The target is a GIY-YIG domain-containing protein.

Target sequence: MNWLVYLIRCSDGTLYTGITTDIERRLREHATGKGAKYFRGRQPVELLYLEEGHDRSSASKREIAIKRLRRTEKDLLPASTSNSLSRPDFALSWSPLLREVAVRQDPAATAP

Starting nanobody, numbered sequentially along the chain: EVQLVESGGGLVQAGGSLRLSCVASGILLRFKIHAWYRQPPGNERDWVATILLGLAKYADSVKGRFTVSRDNAKNTLYLQMNSLEPEDTATYYCWDRSRNIWGQGTLVTVSS

The predicted pose of the binder on its target:
């Protein structure tokens, strides 16, 4: 269960829906011409929505469902309870990676 | 070589403000997850804030007082700290998740 469903606001004001296993990599790809064709002439500006807890199949189904929404309905997604970005502990869900790597690269331990 | 360099720390009265900077070289900040952490004297490093694209998240202890932002043209991450309290005294570090790189830290001392 490592697939993410996401919604991005683009530089032209339009919204892009996609799925990925790594949101940092995918945003970089979109911005540098290695991502979706939609971003040839558009830049990702804001991550509005991130939905965790999917496998590839369920993420694909959810992506299709979101793409079928009217713009006014997509505009409600950022505030919905299914948006991982609105959870109080969202930033902490990335902390396990930091904790694991921070032990190996503690600035105090590597100081002269 | 990829480096992060924090600056802007110093001594400030309670209720005062400071703006910390984290200048990146060898890596672009725009499309990456970055965070501010702080290490109070004699304590472990605590998460302060995270930024990804247009989204920022904050620890409860700093919400409403601290603001993280990014200047893409200067390749610089900022932490605006308002309404500072003695409990905010710490060495502040910026962190790049993609390379797991820390800056050297900048000391903030808040006097009563």

All structures and outcomes here were computed by structure prediction, and none was measured in an assay.

## Mutant 1: R97V

Swapping R97 in the binder's CDR3 for valine gave a mutant predicted to bind worse than the starting design. The arginine had formed a salt bridge with E24 on a target helix, whereas the mutant could not be placed with confidence. Valine is short and uncharged, so losing that pairing was the likely cost. R97 stayed.

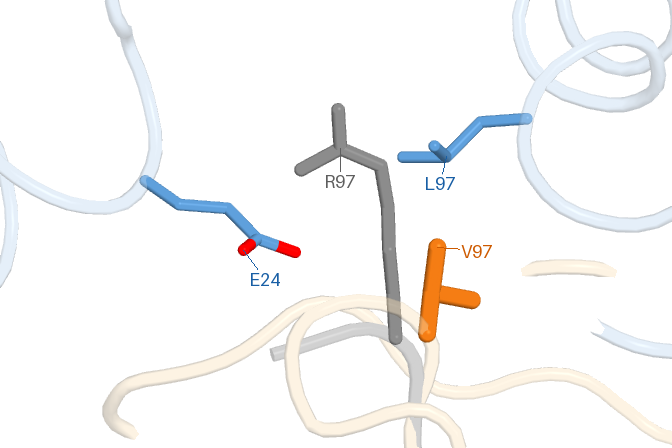
R97V laid onto the earlier pose near target E24 and L97, with the old side chain gray, the new one orange and target residues blue. Dashes in these pictures mark polar contacts in a single prediction; the discussion ignores those that don't recur across predictions.

## Mutant 2: L55W

With L55W in CDR2, the nanobody was predicted to bind far better. Leucine had reached only target L85, but tryptophan also lay against F90, A91 and W94. Its broad ring probably covered a hydrophobic patch too wide for leucine. Nearby, binder L53 gained a backbone hydrogen bond with target L47, and binder K57 met target P88. This became the best design so far.

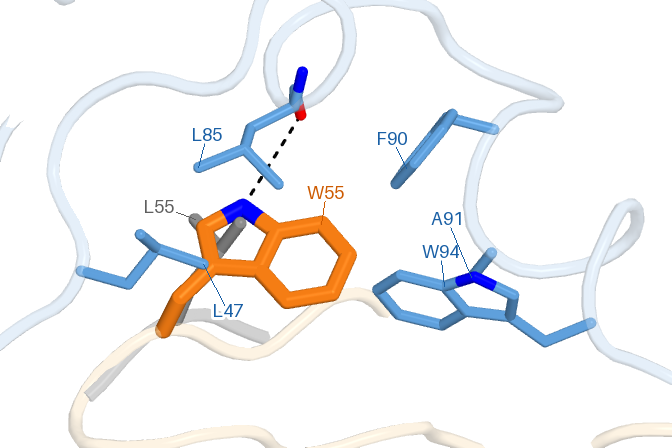
L55W with target L85, F90, A91 and W94.

## Mutant 3: F31T

The CDR1 swap F31T was predicted to bind about as well as the best design so far. Phenylalanine had rested on target R28 and A31, and threonine rested on L27 and R28. The ring seemed dispensable, since a small side chain could still reach the same helix. The swap was not kept.

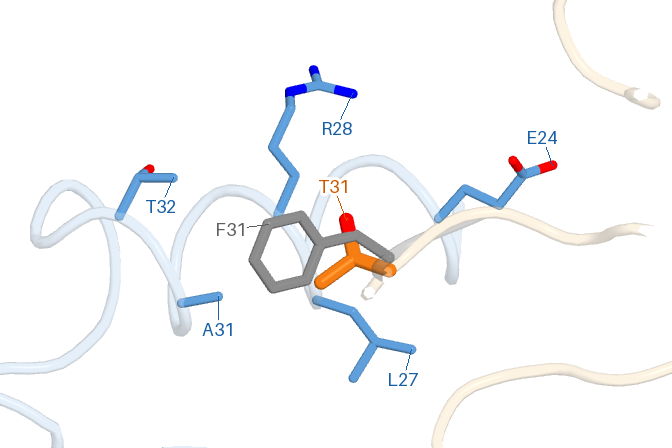
F31T with target L27, R28 and A31.

## Mutant 4: K32R, I33A and W55N

This mutant combined K32R and I33A in CDR1 with W55N in CDR2, and was predicted to bind far worse. Binder K32 had only grazed target E24, while R32 sat near the like charge of target R28. Binder A33 kept the backbone hydrogen bond to target E24 but lost isoleucine's packing against E24 and W94.

Binder N55 hydrogen-bonded to the backbone of target L47 and retained only L85 from the hydrophobic patch. The pose shifted, and binder W95 and W102 left target P96. Reduced hydrophobic contact was a plausible cause, though no single swap could be blamed. All three were discarded.

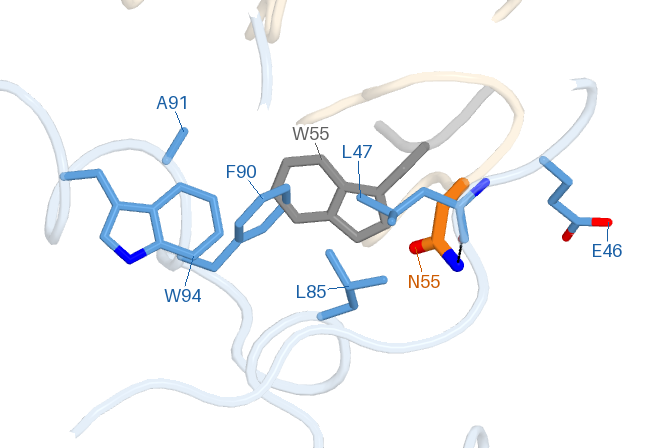
W55N with target L47, L85, F90, A91 and W94.

## Mutant 5: S98R

Predicted binding was essentially unchanged by S98R in CDR3. Serine had scarcely reached target E24, whereas arginine formed salt bridges with both D22 and E24. However, binder R97 lost its own bridge to E24, and binder T50 left target A91. The gains and losses may have cancelled, and the best design so far stood.

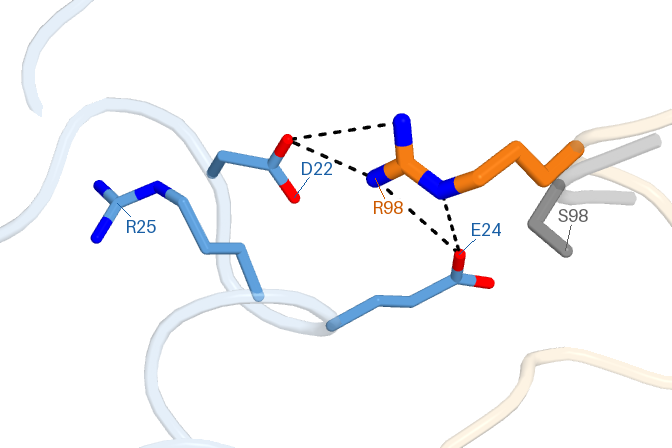
S98R with target D22, E24 and R25.

## Mutant 6: W55Q

Glutamine in place of binder W55 produced a mutant predicted to bind worse. It left target L85, F90, A91 and W94, instead touching E46 and hydrogen-bonding to the backbone of L47. The pose moved, giving binder K32 a salt bridge with target E24 but costing hydrogen bonds from binder R30 and Y37. The new contacts apparently could not replace the buried ring, so W55 remained.

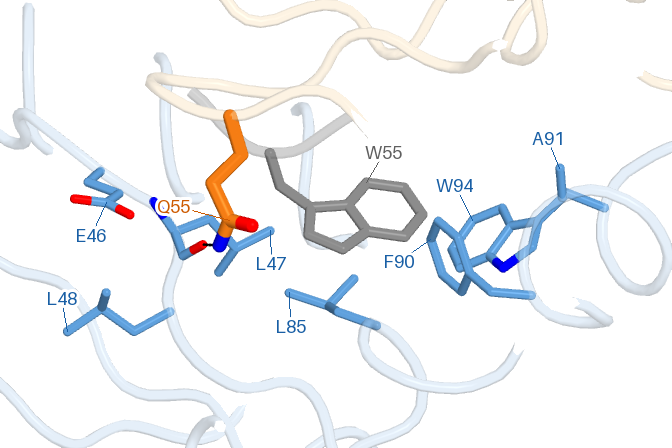
W55Q with target E46, L47, L85, F90, A91 and W94.

## Mutant 7: W95T

After the CDR3 swap W95T, the binder was predicted to bind far worse. Tryptophan had lain against target P96, and with threonine no reliable pose emerged. Aromatic rings pack well against proline, and a small polar side chain probably could not supply that surface. The swap was dropped.

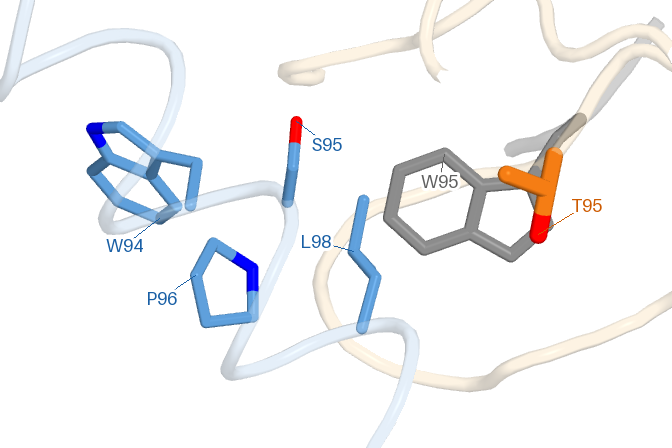
W95T with target W94, S95 and P96.

## Mutant 8: F31T, A56T and S98R

Together, F31T in CDR1, A56T in CDR2 and S98R in CDR3 yielded a mutant predicted to bind better. Binder T31 again exchanged target A31 for L27 while keeping R28. Binder position 56 made no consistent target contact as either residue. Binder R98 formed a salt bridge with target D22, this time without displacing R97 from E24.

Giving each arginine its own acidic partner may have helped. However, F31T and S98R had each been neutral alone and A56T was never tested separately, so the gain belonged to the combination. All three entered the best design so far.

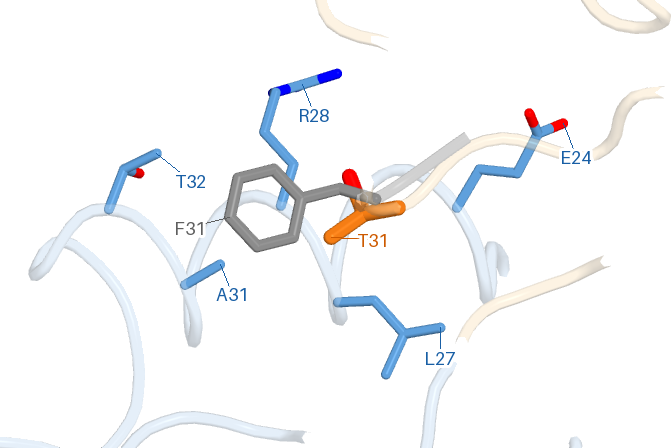
F31T with target L27, R28 and A31.

## Mutant 9: W55Q

Made on this new background, W55Q was predicted to bind far worse. Tryptophan had still spanned target L85, F90, A91 and W94, and this time the glutamine mutant had no dependable pose. A flexible amide again seemed a poor match for the nonpolar patch, and tryptophan was retained.

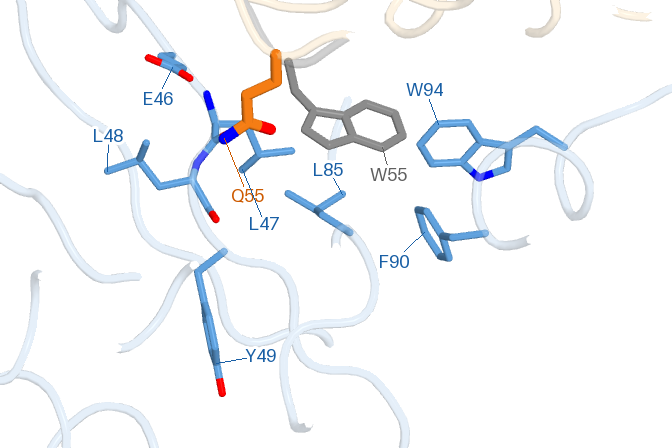
W55Q laid onto the earlier pose near target L85, F90 and W94.

## Mutant 10: W95D

Aspartate at binder position 95 left the nanobody predicted to bind far worse. W95 had contacted target W94 and P96, but the mutant's placement was uncertain. As with threonine, losing the large ring was the likely problem, and a charge beside these nonpolar residues may have added to it. W95 stayed.

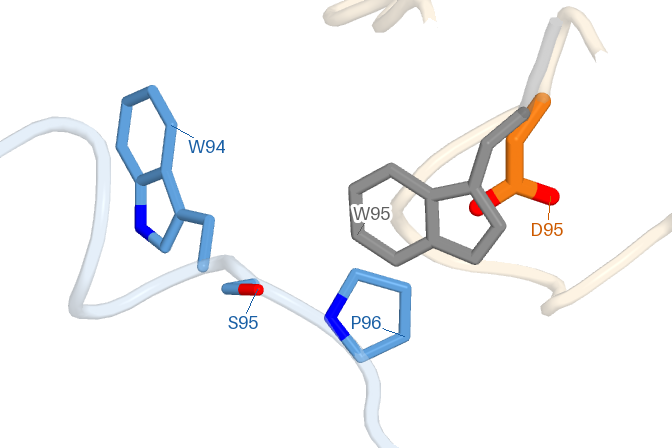
W95D with target W94, S95 and P96.

## Mutant 11: W55V

The W55V mutant was predicted to bind far worse than the best design so far. No convincing pose replaced the one in which tryptophan covered target L85, F90, A91 and W94. Valine is hydrophobic but small, so this result and the original leucine together suggested that the patch required size as well as nonpolar character. The swap was rejected.

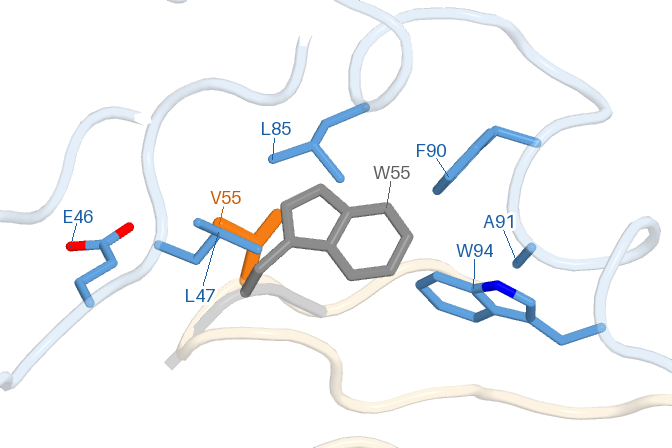
W55V laid onto the earlier pose near target L85, F90, A91 and W94.

## Mutant 12: L53Y

Changing L53 in CDR2 to tyrosine gave a design predicted to bind far worse. Leucine had nestled against target L27, P44, V45 and E46, with its backbone hydrogen-bonded to that of L47. The mutant could not be positioned reliably. Tyrosine may have been too bulky for this site between a helix and a strand, and leucine was kept.

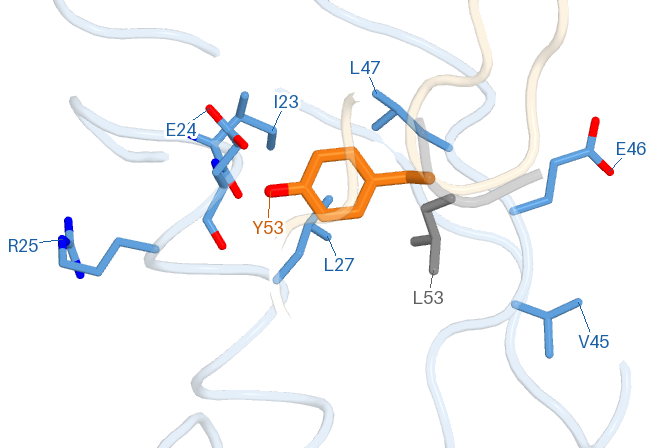
L53Y laid onto the earlier pose near target L27, V45, E46 and L47.

## Mutant 13: I33K

With I33K in CDR1, the nanobody was predicted to bind far worse. Isoleucine had packed against target E24 and W94 and made a backbone hydrogen bond to E24, whereas lysine gave no trustworthy pose. Despite the nearby acid, this position appeared to need nonpolar packing more than a positive charge. I33 remained.

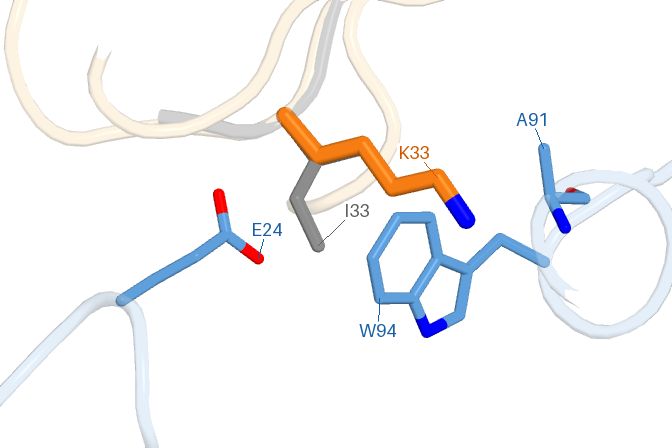
I33K laid onto the earlier pose near target E24, A91 and W94.

## Mutant 14: K32R

On its own, the CDR1 swap K32R was predicted to bind better. Lysine and arginine both merely brushed target E24, so the contacts did not explain the gain. The same swap had been part of mutant 4, showing that a poor combination can contain a swap that helps in another setting. R32 joined the best design so far.

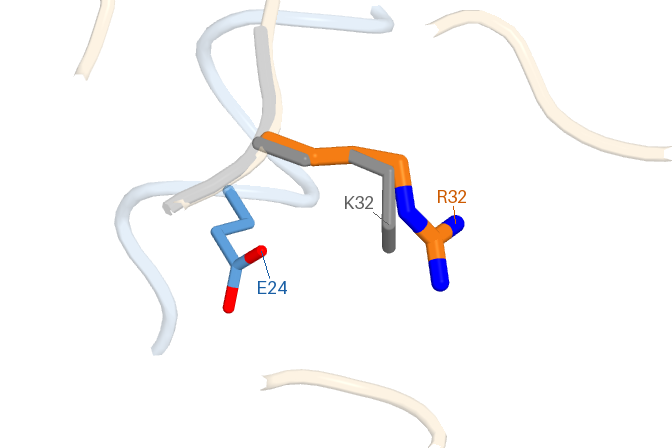
K32R with target E24.

## Mutant 15: L53K

A lysine at binder position 53 was predicted to make the nanobody bind far worse. Leucine had fitted against target L27 and P44 through E46, but the mutant lacked a credible pose. Burying a charge there was probably costly. Taken with the tyrosine result, this suggested a site suited to a medium-sized aliphatic side chain, and L53 stayed.

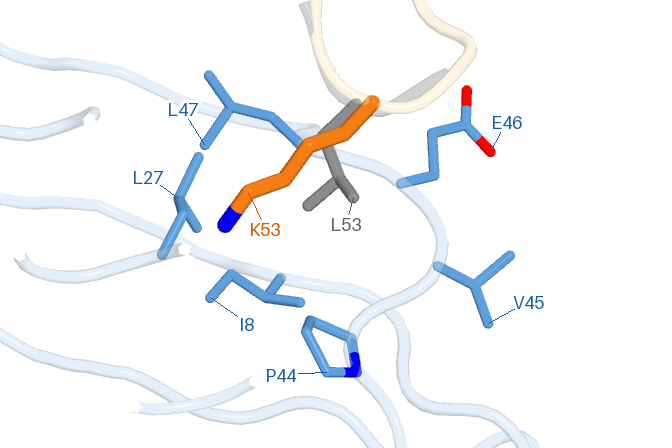
L53K laid onto the earlier pose near target L27, P44, V45, E46 and L47.

## Mutant 16: T31Y

The CDR1 swap T31Y made little difference to predicted binding. Tyrosine kept threonine's contacts with target L27 and R28, added A31 and hydrogen-bonded to Q43. Meanwhile, binder R30 lost its hydrogen bonds to target Q43 and the P44 backbone. These changes may have offset one another, although small gains also appeared at binder K57 and W95. T31 was retained.

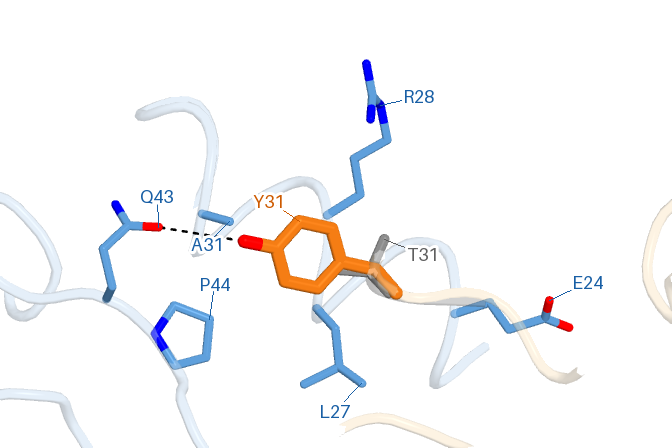
T31Y with target L27, R28, A31, Q43 and P44.

## Mutant 17: G54N

Replacing G54 in CDR2 with asparagine gave a mutant predicted to bind worse. Glycine had made only glancing contact with target V45 and E46. Asparagine leaned on E46 and formed a backbone hydrogen bond with V45, but binder L53 lost its bond with target L47. The added side chain may have disturbed how the loop met the strand, and glycine was kept.

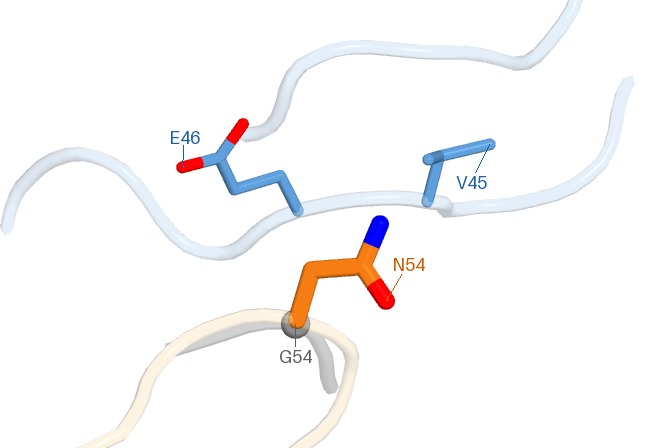
G54N with target V45 and E46.

## What the predictions favored

The best design overall was mutant 14, carrying F31T, K32R, L55W, A56T and S98R. It had a confidently modelled interface and was predicted to bind far better than the starting nanobody.

Final sequence: EVQLVESGGGLVQAGGSLRLSCVASGILLRTRIHAWYRQPPGNERDWVATILLGWTKYADSVKGRFTVSRDNAKNTLYLQMNSLEPEDTATYYCWDRRRNIWGQGTLVTVSS

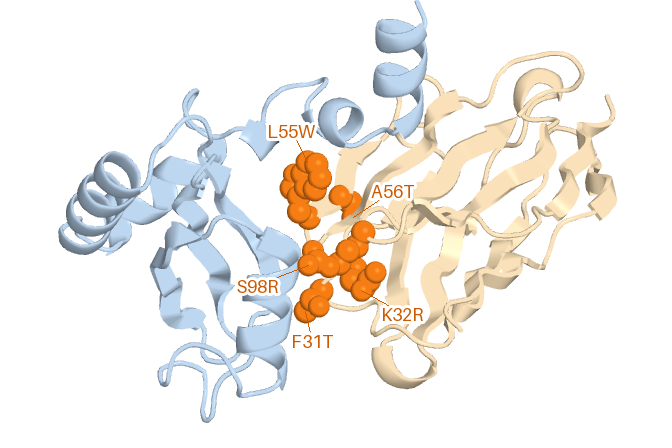
The final complex, with the target pale blue, the binder pale orange and the side chains that differ from the start as orange spheres.

The predictions favored a mainly hydrophobic interface. Binder position 55 needed a large aromatic side chain across target L85, F90, A91 and W94, and position 95 did best with tryptophan against target P96. Leucine suited binder position 53 beside target L27 and the V45 strand, with glycine at 54, while isoleucine suited position 33 against target E24 and W94.

Positive charge was favored where binder R97 and R98 could pair separately with target E24 and D22. Arginine was also preferred at binder position 32, for unclear reasons, and position 31 tolerated threonine, phenylalanine or tyrosine. The swaps to avoid, by these predictions, were small or polar residues at binder positions 55 and 95, lysine at 33 or 53, tyrosine at 53, asparagine at 54 and an uncharged valine at 97.